Student: The target is the 2'-5' RNA ligase from Cytophagales: MSTEKPLYFVAIVPPEPIYAQVVSFKEDMARRFGSKAALKSPPHITLHMPFRYREDREDRLCEVLQQAMIGFEPFEIIHDGFSAFAPRVIYVDVEDSEPLQAFRESVVKTMRHGLKLLNADYKDRPFHPHMTIAFRDLRKAAFYEAWAQYQTKPYAASWQVDQVSLLKHTGKEWCTYRHFR

The starting minibinder is: MDDPDFDDENWTLDEILAAMFAIEFMLLSESGLTDEEQLELIARFRRARRAAAELTGEDPAAF

Structure prediction before any mutation:
Amino acid sequence: MSTEKPLYFVAIVPPEPIYAQVVSFKEDMARRFGSKAALKSPPHITLHMPFRYREDREDRLCEVLQQAMIGFEPFEIIHDGFSAFAPRVIYVDVEDSEPLQAFRESVVKTMRHGLKLLNADYKDRPFHPHMTIAFRDLRKAAFYEAWAQYQTKPYAASWQVDQVSLLKHTGKEWCTYRHFR
Amino acid sequence: MDDPDFDDENWTLDEILAAMFAIEFMLLSESGLTDEEQLELIARFRRARRAAAELTGEDPAAF
Repeated sequence: MSTEKPLYFVAIVPPEPIYAQVVSFKEDMARRFGSKAALKSPPHITLHMPFRYREDREDRLCEVLQQAMIGFEPFEIIHDGFSAFAPRVIYVDVEDSEPLQAFRESVVKTMRHGLKLLNADYKDRPFHPHMTIAFRDLRKAAFYEAWAQYQTKPYAASWQVDQVSLLKHTGKEWCTYRHFR
Repeated sequence: MDDPDFDDENWTLDEILAAMFAIEFMLLSESGLTDEEQLELIARFRRARRAAAELTGEDPAAF
């Protein structure tokens, strides 16, 4: 039997209509500014960075993620326009909040202990929530063209986080694979 | 070389440092990367660090 170790990551994924709106921003980045890399994943806010895990042990992975939801209470995500890291990254802004920080900490801690992941991800890292729409293949000139428009572009939205998602790489793209409530 | 960070003419030191910072952000905060994509970003970071060192005459480790 296969001993493959696919790539996974853990995120929160917005509901409609925010999902489709963010997809439209990614499509605009590809069409007008030549940055298509963000289309390889659904809209998301990352909680746990990518890791490899044995596919024949996915039941354990799912069990640990379900444990991270013990005591979970829904909280609000607020978007207000766009932000950037010049000259490469443009993203939908995410208002930082104590519930979001605490939830991310809980997920990372629960996964670290439950899955015994052996990488640098168990080091404490600052959490900067964001929802990327253009990044690694955005060229400098295209960045400044895009940012001139997106810097002042209005976008206001909010949604309730009521689940966490496991994403899995198919070999071609990232897909939402499982949800946990 | 197909390196988006150096496709343009006349990168200033400030622009090179900003590119390094953005690559570091992607490596630390972006989840939509495969292993190969992460390795490519590391290579881009190293090239940018070398460019900053050449421009300033300093050791690459200073960056």

All structures and binding changes here are computed predictions, not measurements.

A18->S/M26->G/S31->G in the binder: good idea or bad idea for binding?

Tutor: Bad idea; predicted binding drops. Originally, binder M26 rests against target R88, V89, F135 and R136, S31 hydrogen-bonds to target H44 and T46, and A18 only grazes the surface. The mutant cannot be placed reliably, and no single mutation can be blamed. The starting design remains our baseline.

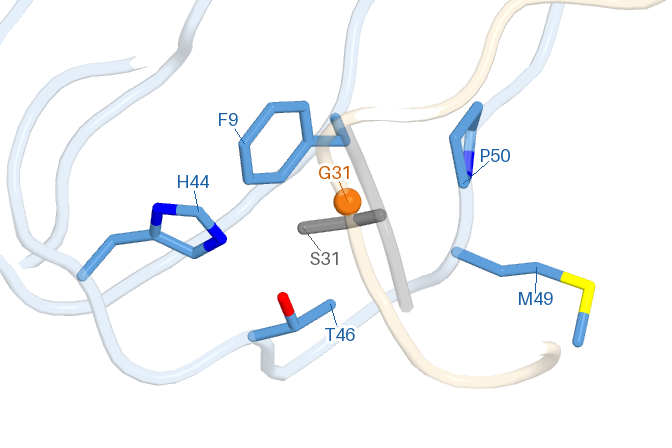
S31->G near target F9, H44, T46 and P50, with the old side chain gray, the new one orange and target residues blue. These views use one predicted model apiece and draw its polar contacts as dashes; the text counts only contacts that most of the models share.

Student: How does E15->Q/A18->Y/F21->Q change binding?

Tutor: It sharply erodes predicted binding, leaving no dependable pose. In the baseline's first helix, E15 forms a salt bridge with target K140, and F21 lies against target F85. Losing that charge, losing that ring or crowding position 18 could each contribute.

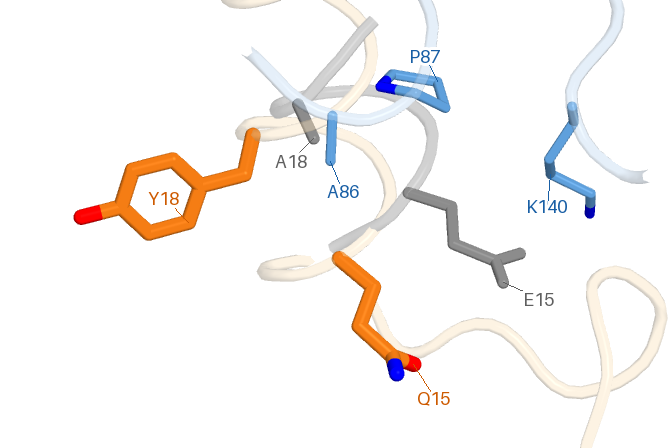
A18->Y and E15->Q laid onto the baseline pose, beside target A86, P87 and K140.

Student: Can F21->R be regarded as beneficial for engaging the target?

Tutor: Yes, it is predicted to be beneficial, and it joins the baseline. Arginine leans on target F85 as phenylalanine did. Its positive charge may interact favorably with the aromatic ring, though the contacts alone don't explain the gain.

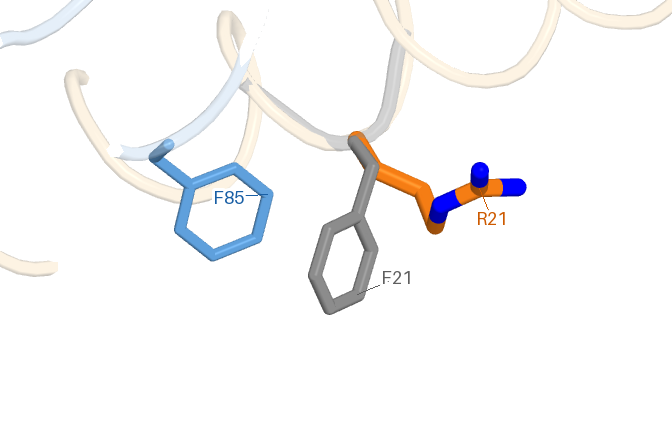
F21->R beside target F85.

Student: Does M26->K/E30->Y/R44->Q weaken binding?

Tutor: Yes, severely in the model, and its placement becomes uncertain. Baseline E30, in the loop between the helices, hydrogen-bonds to target H130 and T132, while R44 bonds to the backbone of target R136. Tyrosine may not fit in glutamate's place, and lysine at 26 would bring positive charge near target R88 and R136.

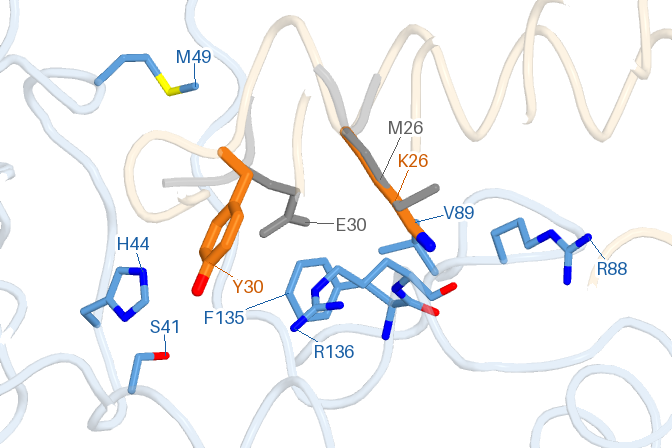
E30->Y and M26->K laid onto the baseline pose, with target H44, R88, V89, F135 and R136.

Student: A19->D/M26->I/L28->F: good idea or bad?

Tutor: Good idea; predicted affinity rises, and all three first-helix mutations carry forward. Binder D19 keeps alanine's contact with target P87 and adds a salt bridge to R88. I26 still meets target R88, V89 and F135, though no longer R136, which binder L41 now touches. F28 rests on target R125 as leucine did. The salt bridge is a plausible contributor, but these mutations arrive together.

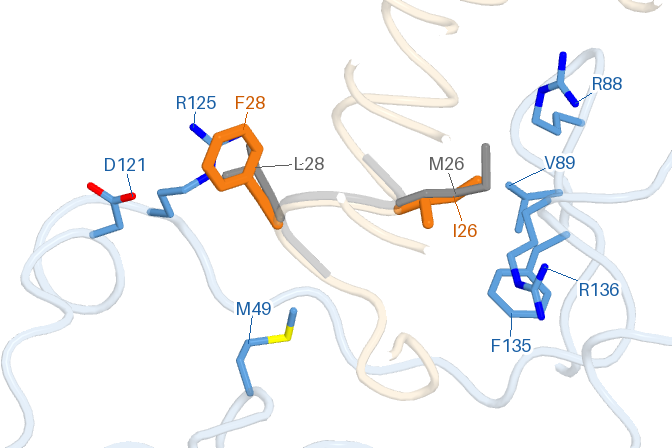
M26->I and L28->F among target R88, V89, R125, F135 and R136.

Student: Briefly, what does R21->E do to binding?

Tutor: It greatly erodes computed binding. Glutamate loses arginine's hold on target F85, and binder L33 and T34 separate from target F135 and L7, respectively. A negative charge is probably a poor partner for the ring's electron-rich face.

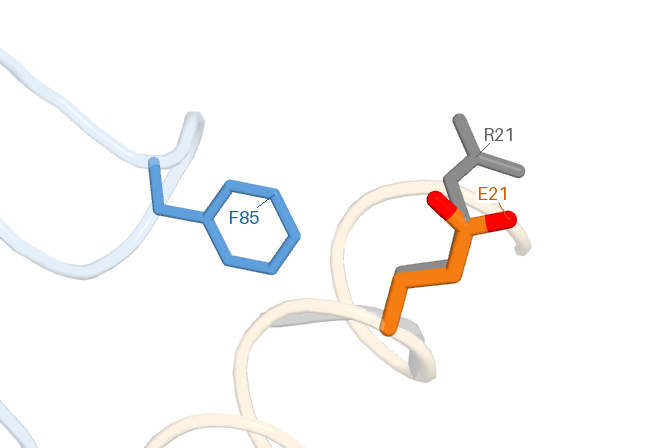
R21->E beside target F85.

Student: Can R21->M be considered beneficial?

Tutor: No, it is predicted to be strongly detrimental. Methionine still touches target F85, but the same L33 and T34 contacts vanish, along with binder E15's packing against target K140. Reaching F85 seems insufficient, which suggests that arginine's charged tip matters.

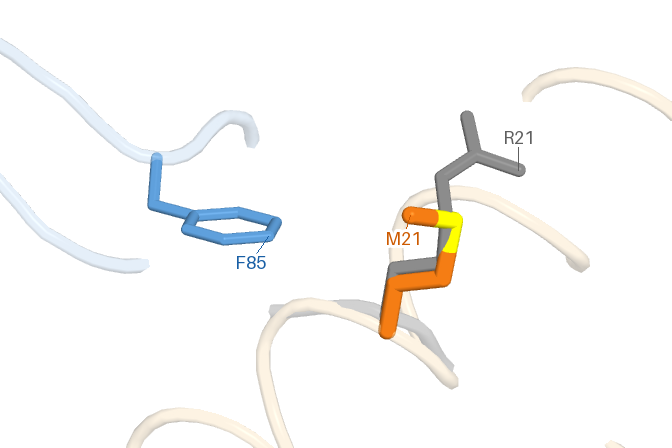
R21->M beside target F85.

Student: Does F25->L weaken binding?

Tutor: Yes, the predicted loss is large. From the first helix, binder F25 nestles among target F85, V89, H128 and H130, whereas leucine reaches only F85. Binder E30 and S31 also lose some packing. The smaller, branched side chain apparently underfills this pocket.

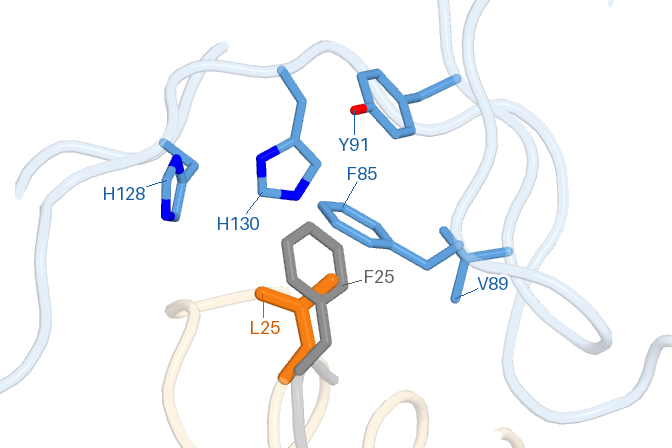
F25->L among target F85, V89, Y91, H128 and H130.

Student: Is E37->Y a good or bad idea for binding?

Tutor: Bad idea; modelled binding drops steeply. E37, on the binder's second helix, lies along target R136 and forms a salt bridge with it. Tyrosine keeps the contact without the charge pairing, which likely explains much of the loss. Packing also shifts elsewhere, with binder I26 leaving target F135.

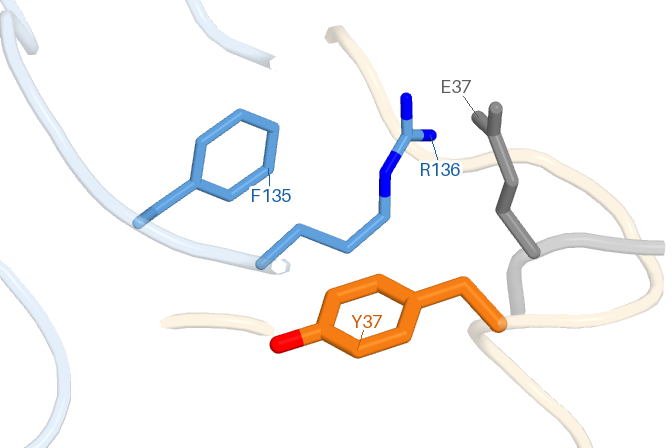
E37->Y beside target F135 and R136.

Student: Explain briefly how T34->Q/D35->V/R44->Q changes binding.

Tutor: It erodes predicted binding. Binder T34 sits against target L7 and H169, while glutamine merely brushes H169. Valine gives up D35's salt bridge to target R52. Q44 replaces a like-charge encounter with target R88 by a hydrogen bond, but loses the bond to R136's backbone. Any relief from repulsion seems outweighed, though the individual effects can't be separated.

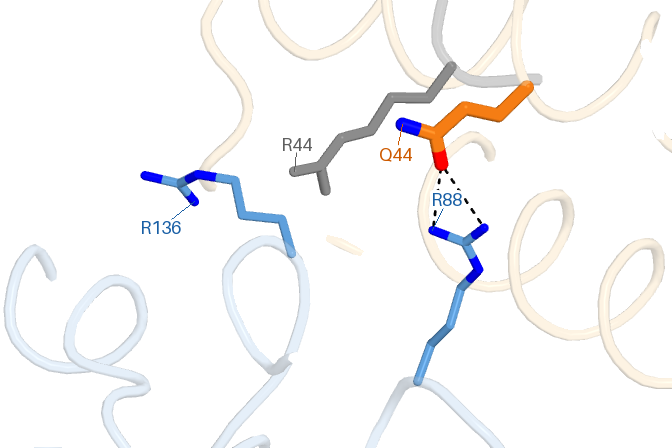
R44->Q beside target R88 and R136.

Student: Can F25->Y be regarded as helpful?

Tutor: No, the model finds it detrimental. Tyrosine stays against target F85 and V89 and hydrogen-bonds to H130, but loses phenylalanine's packing with H128 and H130. The added hydroxyl may keep the ring from seating as snugly.

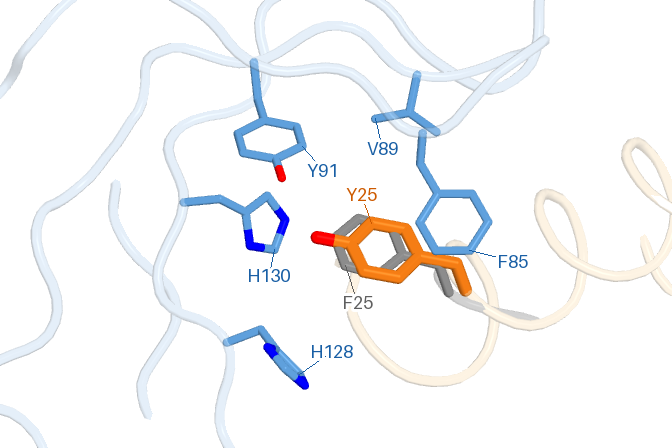
F25->Y among target F85, V89, Y91, H128 and H130.

Student: Does F25->L/F28->Q/L55->A weaken binding?

Tutor: Yes, predicted binding falls a long way. Binder L25 again reaches only target F85. Q28 preserves contact with target R125, and position 55 has no lasting target contact before or after. Since F25->L is very costly alone, it could account for this result.

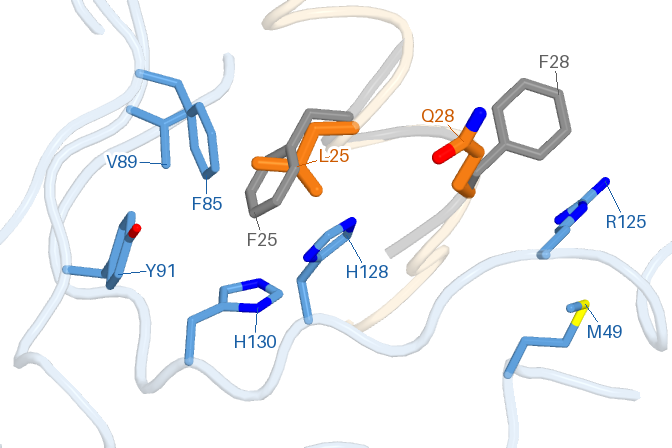
F25->L and F28->Q with target F85, V89, R125, H128 and H130.

Student: A22->I: good idea or bad idea?

Tutor: Bad idea; expected binding plunges, and no trustworthy pose emerges. Binder A22 lightly skims the target stretch from F85 to V89. There is probably too little room for isoleucine, which could push the first helix away.

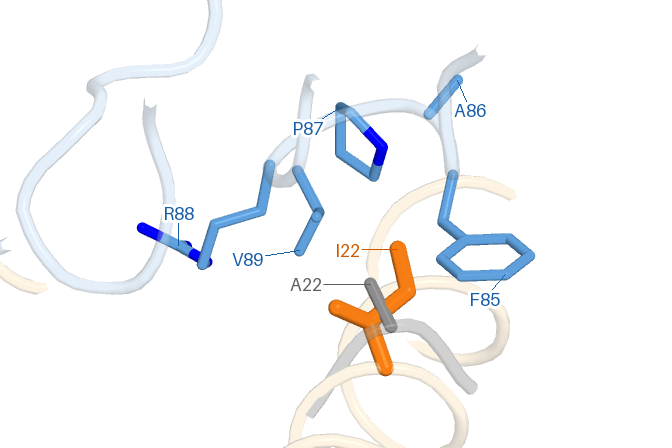
A22->I beside target F85, A86, P87, R88 and V89.

Student: How does R21->Q/E37->F/L41->G affect binding?

Tutor: It heavily erodes computed binding. Binder Q21 still touches target F85, but without a positive charge. F37 meets target R136 without the salt bridge, and G41 loses leucine's contact with that same arginine. This fits the earlier results at 21 and 37, while leaving the cost at 41 unresolved.

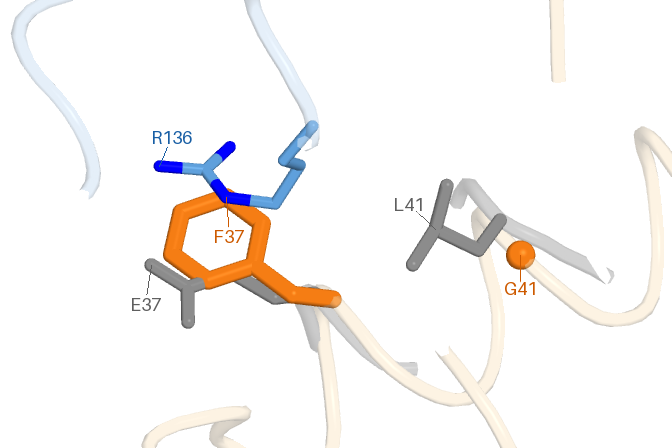
E37->F and L41->G beside target R136.

Student: Can F25->H count as beneficial for engagement?

Tutor: No, it is predicted to be detrimental. Histidine retains target F85, V89 and H130 but misses H128. Like tyrosine, it costs less than leucine, suggesting that this pocket prefers a flat ring, ideally a nonpolar one.

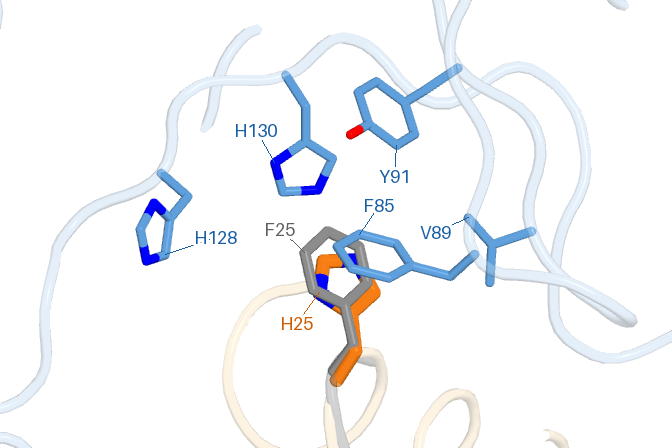
F25->H among target F85, V89, Y91, H128 and H130.

Student: Does D19->R weaken binding?

Tutor: Yes, drastically in the prediction, with no reliable bound arrangement. Binder D19 touches target P87 and pairs with R88. Reversing its charge would presumably turn attraction into repulsion while adding bulk.

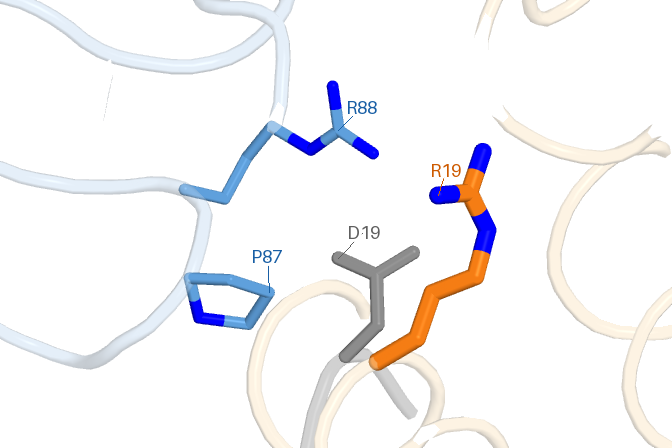
D19->R beside target P87 and R88.

Student: E15->K/D19->S/S29->T: good or bad for binding?

Tutor: Bad; predicted binding drops sharply, and the model cannot settle on a placement. The mutant removes the acids that pair with target K140 and R88, a likely cause. Binder S29 only grazes target T46, M49 and H130, and threonine's own effect there is unknown.

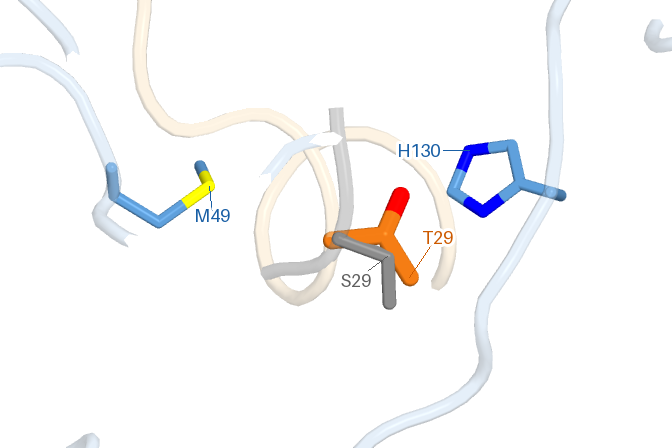
S29->T laid onto the baseline pose, near target M49 and H130.

Student: How does S31->G alone change binding?

Tutor: It boosts predicted binding and is kept. Serine's packing with target F9, T46 and P50 goes, as does its hydrogen bond to H44, while glycine bonds to T46 through its backbone. Neighboring binder E30 switches a hydrogen bond from target H130 to H44. Glycine's flexibility may let the loop settle more comfortably. That points toward M26->G or A18->S as the first mutant's problem, although the baseline differs.

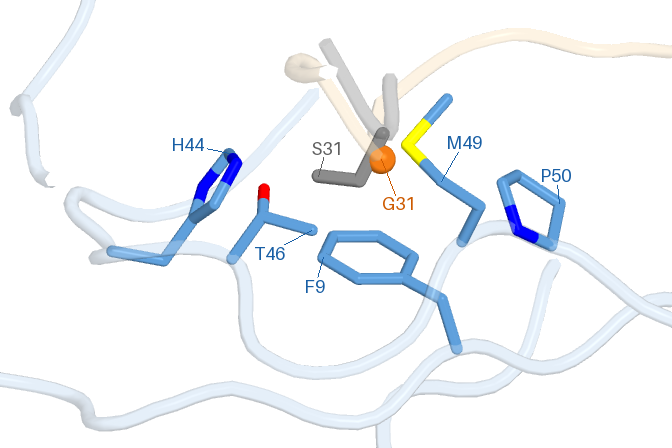
S31->G near target F9, H44, T46 and P50.

Student: Which design comes out best overall?

Tutor: The one carrying A19->D/F21->R/M26->I/L28->F/S31->G. It is predicted to bind far better than the start, with a confidently modelled interface: MDDPDFDDENWTLDEILADMRAIEFILFSEGGLTDEEQLELIARFRRARRAAAELTGEDPAAF

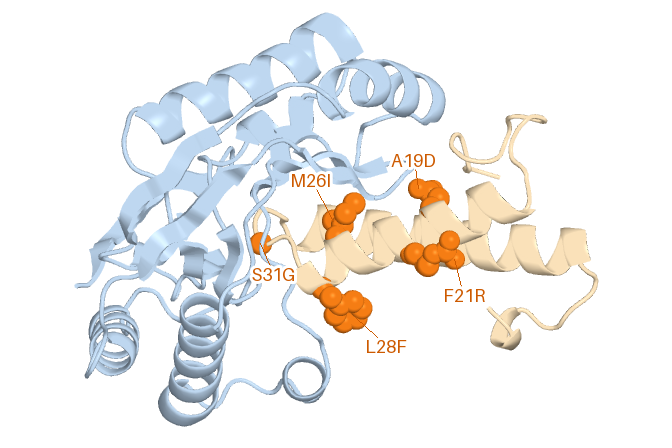
The final complex, with the target pale blue, the binder pale orange and side chains that differ from the start as orange spheres.

Student: So what does this target want from a binder?

Tutor: The predictions favor a nonpolar center surrounded by acids that meet the target's basic residues. On the binder's first helix, that means phenylalanine at 25 against target F85, V89 and H130, a hydrophobic residue such as isoleucine at 26, and a small alanine at 22. Arginine is the best residue tried at 21, beside target F85. Phenylalanine at 28 lies against target R125, though its separate benefit is untested.

In the best model, binder E15 pairs with target K140, D19 with R88, E24 with R125, D35 with R52, E37 with R136, and D5 with R88 and R139. In the connecting loop, the predictions favor glycine at 31 next to glutamate at 30, which hydrogen-bonds to target H44 and T132.

They argue against bulk at 22, a smaller or more polar residue at 25, glutamate or methionine at 21, a positive charge at 19, and trading the acid at 37 for an aromatic ring.